Reshaping an antibody interface against a Shinella regulator

The starting design is an antibody Fv modelled against a MurR/RpiR family transcriptional regulator from Shinella, where it sits across two helices and the loop between them. Every structure and binding effect here comes from generating and assessing interfaces by computer, with nothing measured.

Target sequence: MPTIQKLKEQIARGEHSFGVEQQRALSLLFDHPDVAAFGRLPSVANRCGVSQTTIVHLAKKAGFLGFKEMRAAFQRHLLERSSYCSPQGSVD

Starting design: VH: EVQLVESGGGLVQPGGSLRLSCAASGFTSRGPRMHWVRQAPGKGLEWVASIWSILGLPYYADSVKGRFTISADTSKNTAYLQMNSLRAEDTAVYYCARSSSFINPSTLQSLDYWGQGTLVTVSS VL: DIQMTQSPSSLSASVGDRVTITCRASQDIGNRLAWYQQKPGKAPKLLIYSASTLQSGVPSRFSGSRSGTDFTLTISSLQPEDFATYYCQQFDSRKVIFTFGQGTKVEIK

Backbone model:
């Protein structure tokens, strides 16, 4: 399963080509990973202002099997951020 | 109308610090890759750093790694370059530039919008 | 790392001449090359991206081509406003870094 960090790096290398709606959705999900991590597909699509089909297709284009795998990747991403922000580190 | 406006240049002593800003306006797509490119007096262009604002991924030329930090504030459409431990060879006009768009991989590899530049002079 | 060797460093030509500037990459970079024009005291301007694609608003007398790791910018009929310095720029997609050639100064004879 690809990680969110690896996905971001692949995008920076130009390894993906997303359509306008997919880019808009991804931008929102990267800004608010909790939306992707904890939302159900209809809710995520609504928050991104795109169709559910758009969310499923961008997940597959990004290298996930579908929405559920992408959601799991965002959940893992948030857990890693929480562990990194230990009591001795005040901000991140 | 598309604009990139640099600010923060000036005179600083070796070992000093300076922070450059690049405010972007008039773009229809969000989260562009922002770059700093410098040009020493009478010399060619040297890419310094980039950040893809929406991804938060910074990249640096070897000549500035560990001394410069690029960052972005997407709510203000502004990129920053924090320059520490400045040296005489960092003296240059610093241009802010933008890669074309997130959508088209063939255009994200070029710098299609440039600011006017801001001069940084590192001198005793 | 990928080095870009741009040649010539300068040239003089007359209005109407065909002008050719080359950049050679030290490794295969595909089509990840752009060309820029810079006039004195001004920021660079993108002319060509992806080796051969003309940027919007750029006159058609400018063209770019690739043969392996050799890239060429051609001005088919030099105009007085083409006096400038030209730079190539590559994108190393593996490291996400950008490298400019040393530049070519074109002087009108």
């Amino acid at each position: 399963m690809p990680t969110i960090q690896k996905l971001k790096e692949q995008i920076a290398r130009g390894e993906h080509s997303f359509g306008v709606e997919q880019q808009r959705a991804l931008s929102l999900l990267f800004d608010h990973p909790d939306v992707a991590a904890f939302g159900r597909l209809p809710s995520v699509a609504n928050r991104c202002g795109v169709s559910q089909t758009t969310i499923v297709h961008l997940a597959k284009k990004a290298g996930f099997l579908g929405f559920k795998e992408m959601r799991a990747a965002f959940q893992r991403h948030l857990l890693e951020r929480s562990s990194y922000c230990s009591p001795q580190g005040s901000v991140d | 109308e598309v604009q990139l406006v640099e600010s923060g240049g000036g005179l600083v002593q070796p070992g000093g610090s300076l922070r450059l800003s690049c405010a972007a306006s008039g773009f229809t797509s969000r989260g562009p890759r922002m770059h700093w490119v410098r040009q020493a007096p009478g010399k060619g262009l040297e890419w310094v750093a980039s950040i893809w604002s929406i991804l938060g991924l910074p990249y640096y030329a070897d000549s500035v790694k560990g001394r410069f930090t690029i960052s972005a504030d997407t709510s203000k459409n502004t990129a920053y370059l924090q320059m520490n431990s400045l040296r005489a060879e960092d003296t240059a006009v610093y241009y802010c530039a933008r890669s074309s768009s997130f959508i088209n991989p063939s255009t994200l590899q070029s710098l299609d919008y440039w600011g006017q530049g801001t001069l940084v002079t590192v001198s005793s | 790392d990928i080095q870009m060797t741009q040649s010539p460093s300068s040239l003089s030509a007359s209005v109407g001449d065909r002008v050719t500037i080359t950049c050679r990459a030290s490794q295969d970079i595909g089509n990840r090359l752009a060309w820029y024009q810079q006039k004195p005291g001004k920021a660079p301007k993108l002319l060509i991206y992806s080796a051969s694609t003309l940027q919007s608003g750029v006159p058609s007398r400018f063209s770019g081509s690739r043969s392996g790791t050799d890239f060429t910018l051609t001005i088919s009929s030099l105009q007085p406003e083409d006096f400038a310095t030209y730079y190539c720029q590559q994108f190393d997609s593996r490291k996400v870094i950008f490298t400019f050639g040393q530049g070519t100064k074109v002087e009108i004879k």

Numbering runs sequentially along each chain. In CDR-H2, heavy W52, I54 and L55 cover target I11, A12, S27, F30 and D31, while heavy L57 lies against target K8 and E9. In CDR-H3, heavy F102 and I103 meet target Q23. Heavy R30 forms a salt bridge with target D31, heavy R33 hydrogen-bonds to the target A12 backbone, and light F91 and V96 rest against target R13.

The first round, heavy P58T + light S93N, is predicted to be beneficial and becomes the working design. Heavy position 58 has no lasting target contact, and light position 93 only grazes target R13 before and after, so the contacts leave the gain unexplained.

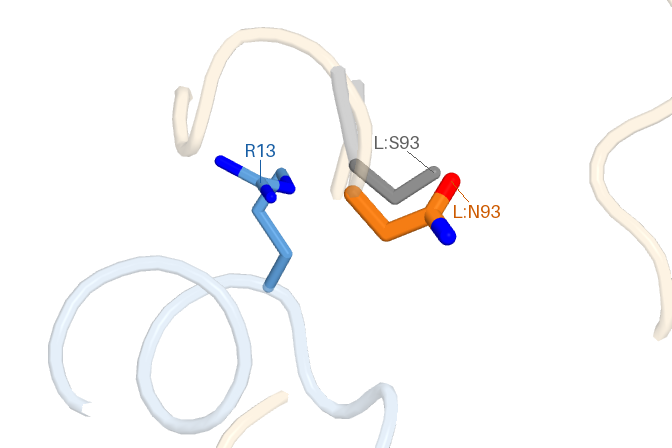
Light S93N beside target R13, with the old side chain gray, the new one orange and the target blue. Only one of the repeated predictions is pictured each time, with dashes for its possible hydrogen bonds; the text counts only contacts that most of the models share.

Heavy I54L + L57Y underperforms the working design in silico and is dropped. Heavy L54 keeps the isoleucine's partners, and heavy Y57 adds a hydrogen bond to target Q5. CDR-H3 gains contacts with target L26 and H16, but heavy F102 leaves target Q23. New contacts alone do not guarantee a better prediction.

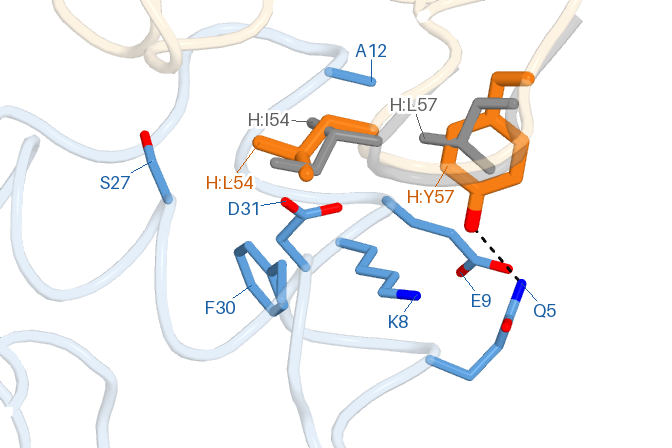
Heavy I54L + L57Y among target Q5, K8, E9, S27, F30 and D31.

For heavy R33L + L57D + I103L, the predicted effect is strongly negative. The model cannot place this variant reliably. Putting a charge where heavy L57 lay against target K8 and E9 may be costly, but any of the swaps could be responsible.

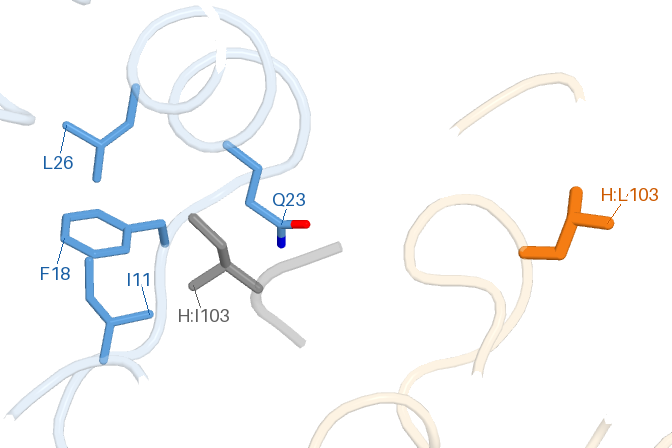
Heavy I103L, overlaid on the earlier pose, near target I11, F18, Q23 and L26.

Heavy S53A + Q109H outperforms the working design in silico and is carried forward. Neither position holds a target contact before or after. Elsewhere, light N93 now settles against target R13 and hydrogen-bonds to its backbone, so the benefit may be indirect.

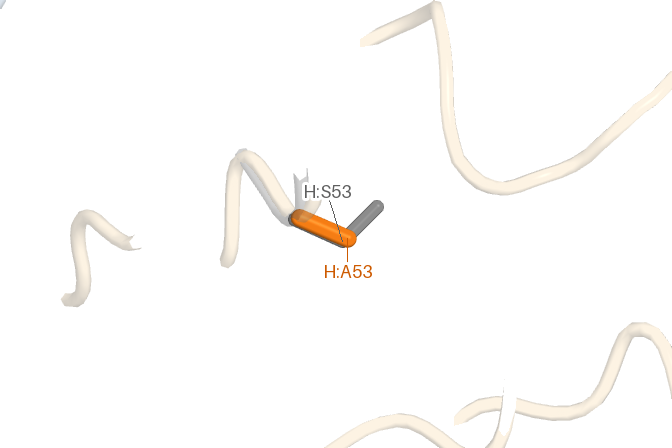
Heavy S53A, with no target residue near enough to draw.

With heavy R30S + I103F + light K95R, the model finds binding more likely, and all three swaps are kept. Heavy F103 retains the isoleucine's contacts with target I11, Q23 and L26 and also reaches F30, though a backbone hydrogen bond to Q23 goes. The salt bridge to target D31 disappears, heavy Y59 leaves target A12, and light position 95 stays out of contact. An aromatic ring filling this largely hydrophobic patch plausibly outweighs the losses, although the round does not isolate it.

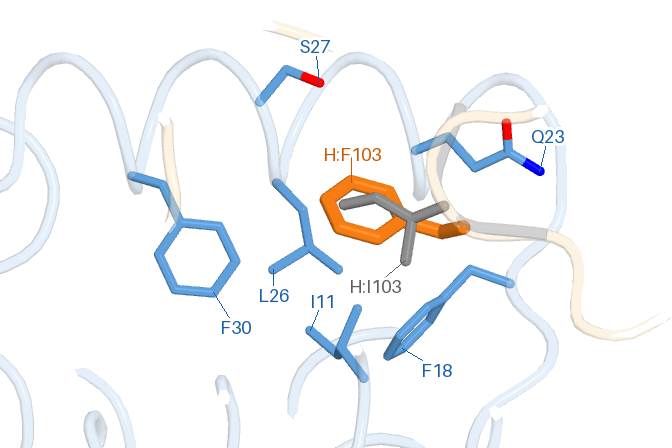
Heavy I103F among target I11, Q23, L26 and F30.

Heavy L55Y + G56F is predicted to be strongly deleterious. Heavy Y55 keeps target K8 and F30 but loses I11, while heavy F56 finds target Q88. The pose shifts, taking heavy W52 off target I11 and A12 and breaking the hydrogen bond from heavy R33. The added bulk may prevent the loop from seating.

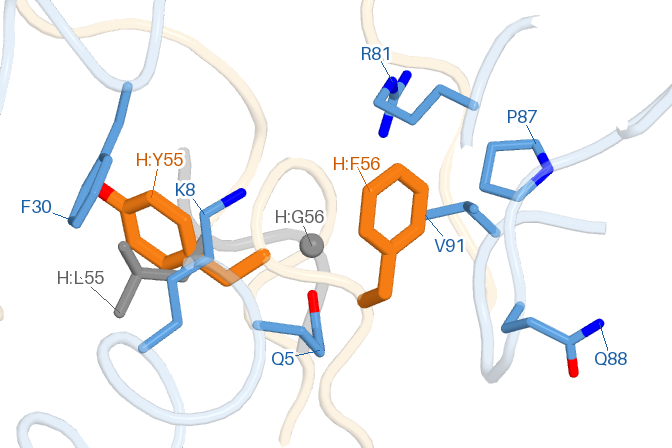
Heavy L55Y + G56F with target K8, F30 and Q88.

Heavy L57W + light R94K also underperforms badly in silico. Beforehand, heavy L57 leans on target K8 and light R94 brushes target R13. The variant has no dependable pose, so crowding by the large tryptophan is only a guess.

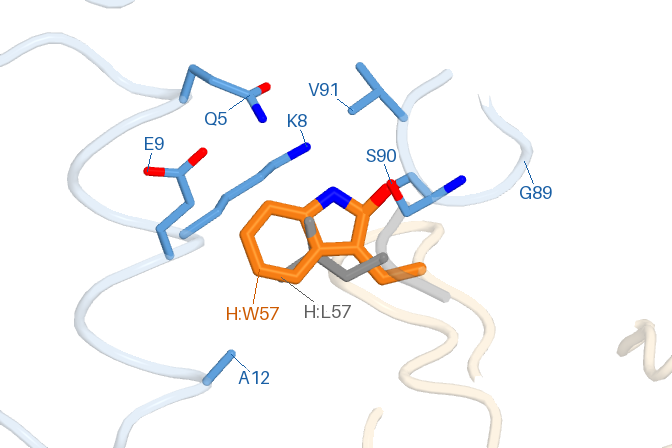
Heavy L57W near target Q5, K8, E9 and A12.

The next round, heavy F103I + light N93S, restores two starting residues, and the predicted effect is negative. Heavy I103 touches target F18 and Q23 but gives up I11, L26 and F30. The shorter light S93 loses the hydrogen bond to target R13. Either loss could matter, and heavy Y59 regaining target A12 does not appear to compensate.

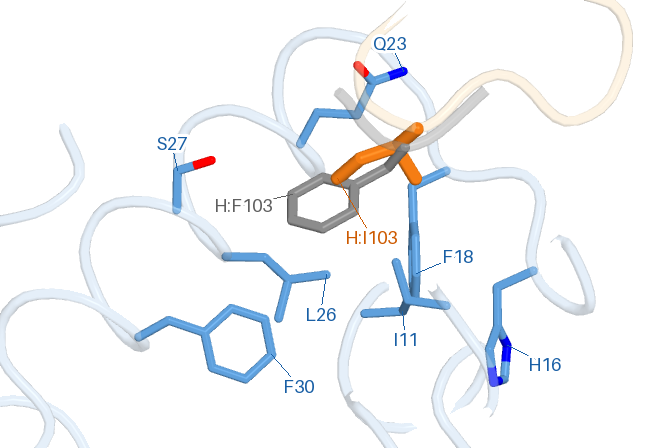
Heavy F103I among target I11, F18, Q23, L26 and F30.

Heavy F103S + light N93Q is less likely to bind, by the model. Light Q93 preserves both interactions with target R13. Heavy S103 makes a backbone hydrogen bond to target Q23 but none of the ring's packing, and heavy P105 leaves target G14 and H16. Lost CDR-H3 packing is the likelier cause.

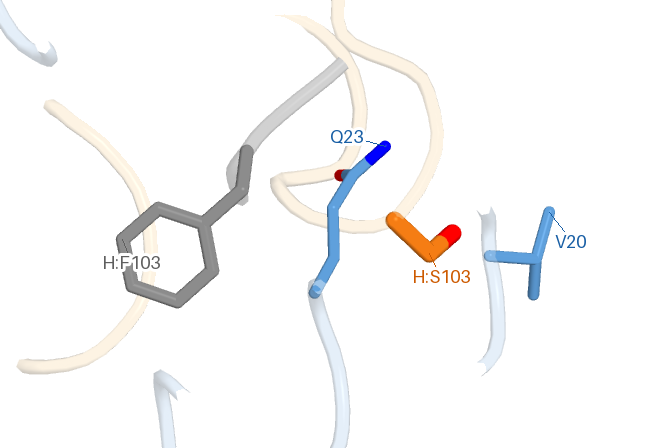
Heavy F103S near target V20 and Q23, with the old binder overlaid on the new pose.

The predicted effect of heavy I51K + light F91Y + N93E is sharply negative. Heavy K51 gains a salt bridge to target D92, and light Y91 a hydrogen bond to the target A12 backbone. Light E93, however, loses the backbone hydrogen bond and only skims target R13, despite their opposite charges. Heavy position 51 usually faces into an antibody's fold, so lysine there may also unsettle the loop.

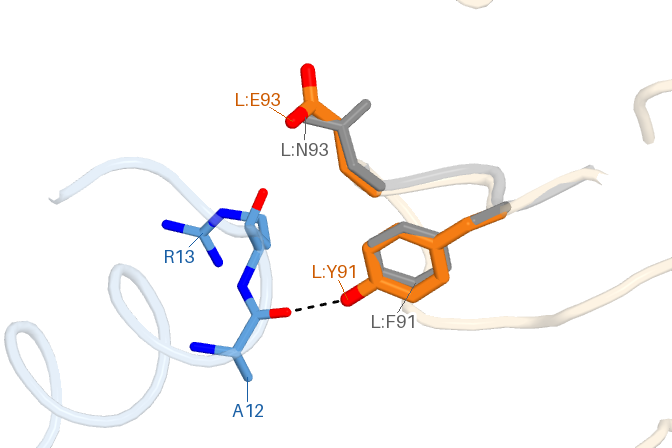
Light F91Y + N93E beside target A12 and R13.

Heavy I54V + F103I falls far short of the working design in silico. Heavy V54 holds target F30 but loses S27 and D31, heavy I103 trades target F30 for F18, and heavy L55 slips off target I11. Shrinking both side chains seems to leave this surface poorly covered.

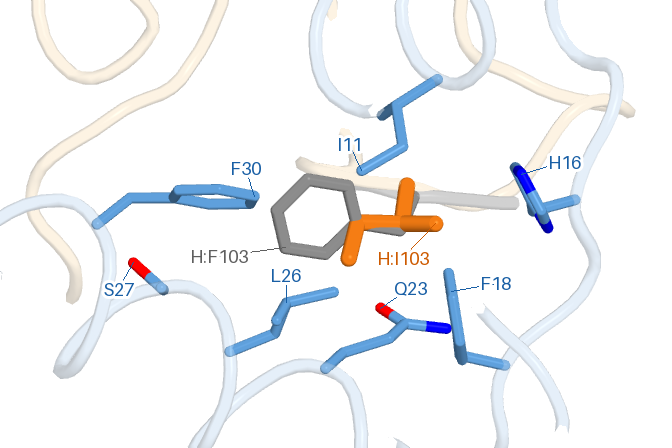
Heavy F103I with target I11, F18, Q23, L26 and F30.

Heavy L55I + G56S + light N93P makes binding much less likely, by the model. Isoleucine matches leucine in size but branches earlier, and heavy I55 misses target I11. Heavy S56 adds no lasting contact. Light P93 still rests on target R13 but has no donor for the hydrogen bond. Both shape and polarity may contribute.

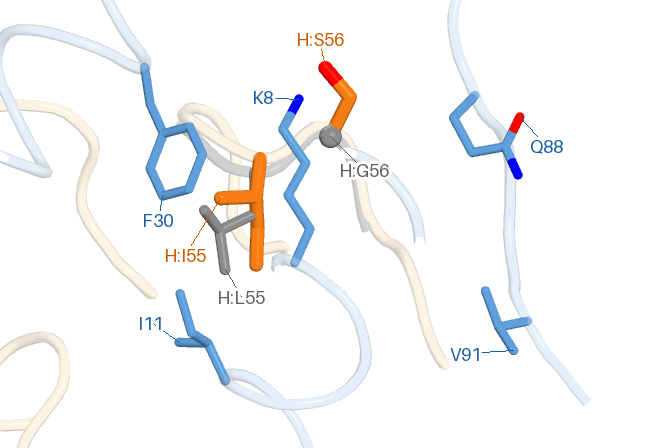
Heavy L55I + G56S near target K8, I11 and F30.

Heavy L55Q + F103Q is predicted to be highly deleterious. Both original side chains cover target I11 and F30, and polar amides probably suit that surface poorly. No reliable pose emerges to show the new contacts.

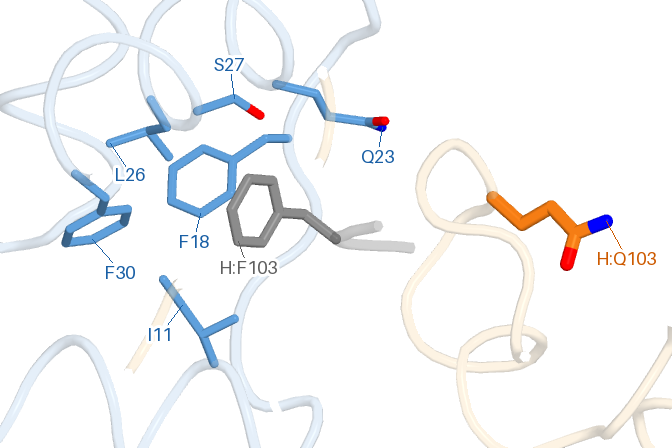
Heavy F103Q, overlaid on the earlier pose, near target I11, Q23, L26 and F30.

For heavy F103I + light F98W, the predicted effect is negative. Neither residue at light position 98 steadily touches the target. Heavy I103 reaches target F18, Q23 and L26 but misses I11 and F30, again suggesting that the ring's reach matters.

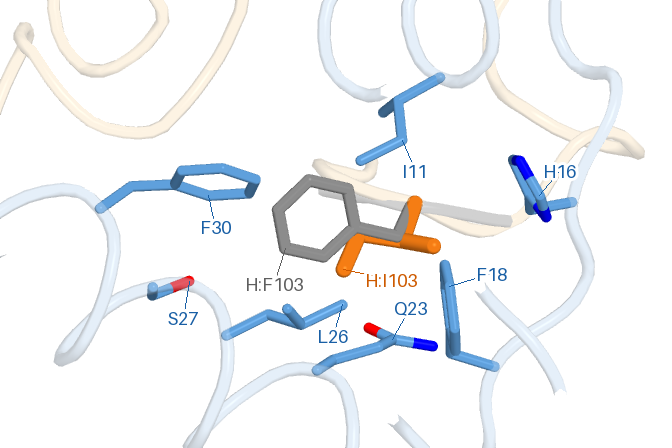
Heavy F103I beside target I11, F18, Q23, L26 and F30.

Heavy G56W + light N93Q underperforms in silico. Heavy W56 picks up target R81, heavy Y59 regains target A12, and light Q93 keeps the interactions with target R13. These contacts do not account for the decline, though the loop may need glycine's flexibility.

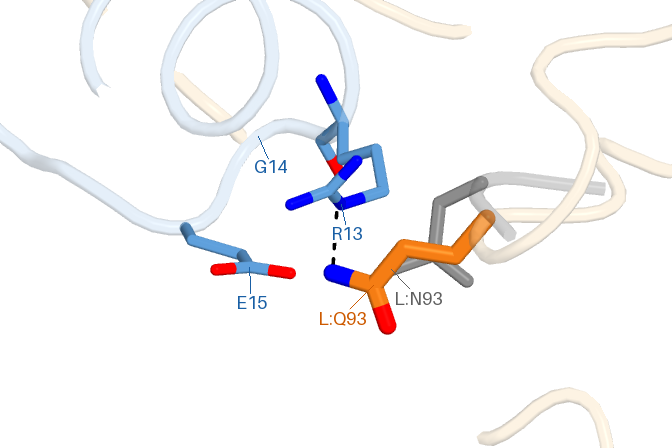
Light N93Q beside target R13, G14 and E15.

The best design is therefore the one from the fifth round, carrying heavy R30S + S53A + P58T + I103F + Q109H and light S93N + K95R. It far outperforms the start in silico, with moderate confidence in its predicted interface.

Final design: VH: EVQLVESGGGLVQPGGSLRLSCAASGFTSSGPRMHWVRQAPGKGLEWVASIWAILGLTYYADSVKGRFTISADTSKNTAYLQMNSLRAEDTAVYYCARSSSFFNPSTLHSLDYWGQGTLVTVSS VL: DIQMTQSPSSLSASVGDRVTITCRASQDIGNRLAWYQQKPGKAPKLLIYSASTLQSGVPSRFSGSRSGTDFTLTISSLQPEDFATYYCQQFDNRRVIFTFGQGTKVEIK

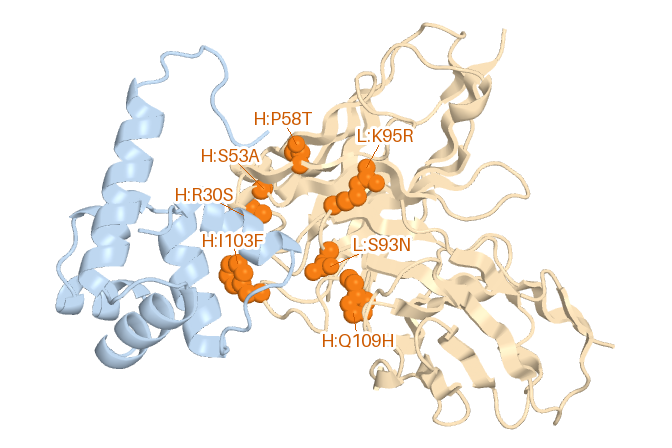
The final complex, with the target pale blue, the binder pale orange and the side chains changed from the start as orange spheres.

The predictions favor well-fitted hydrophobic cover over target I11, L26 and F30: phenylalanine at heavy 103 and leucine at heavy 55, supported by heavy W52, I54 and L57. At the neighboring edge, they favor hydrogen-bond donors facing the target backbone, with heavy R33 reaching target A12 and light N93 reaching target R13. The salt bridge to target D31 appears dispensable.

Because the swaps come in groups, preferences at single positions remain inferences. The predictions argue against smaller or polar residues at heavy 103, replacing heavy G56, aromatic bulk or charge at heavy 57, and losing the hydrogen bond from light 93. They especially disfavor variants that pull heavy L55 off target I11, even when new contacts form at the periphery.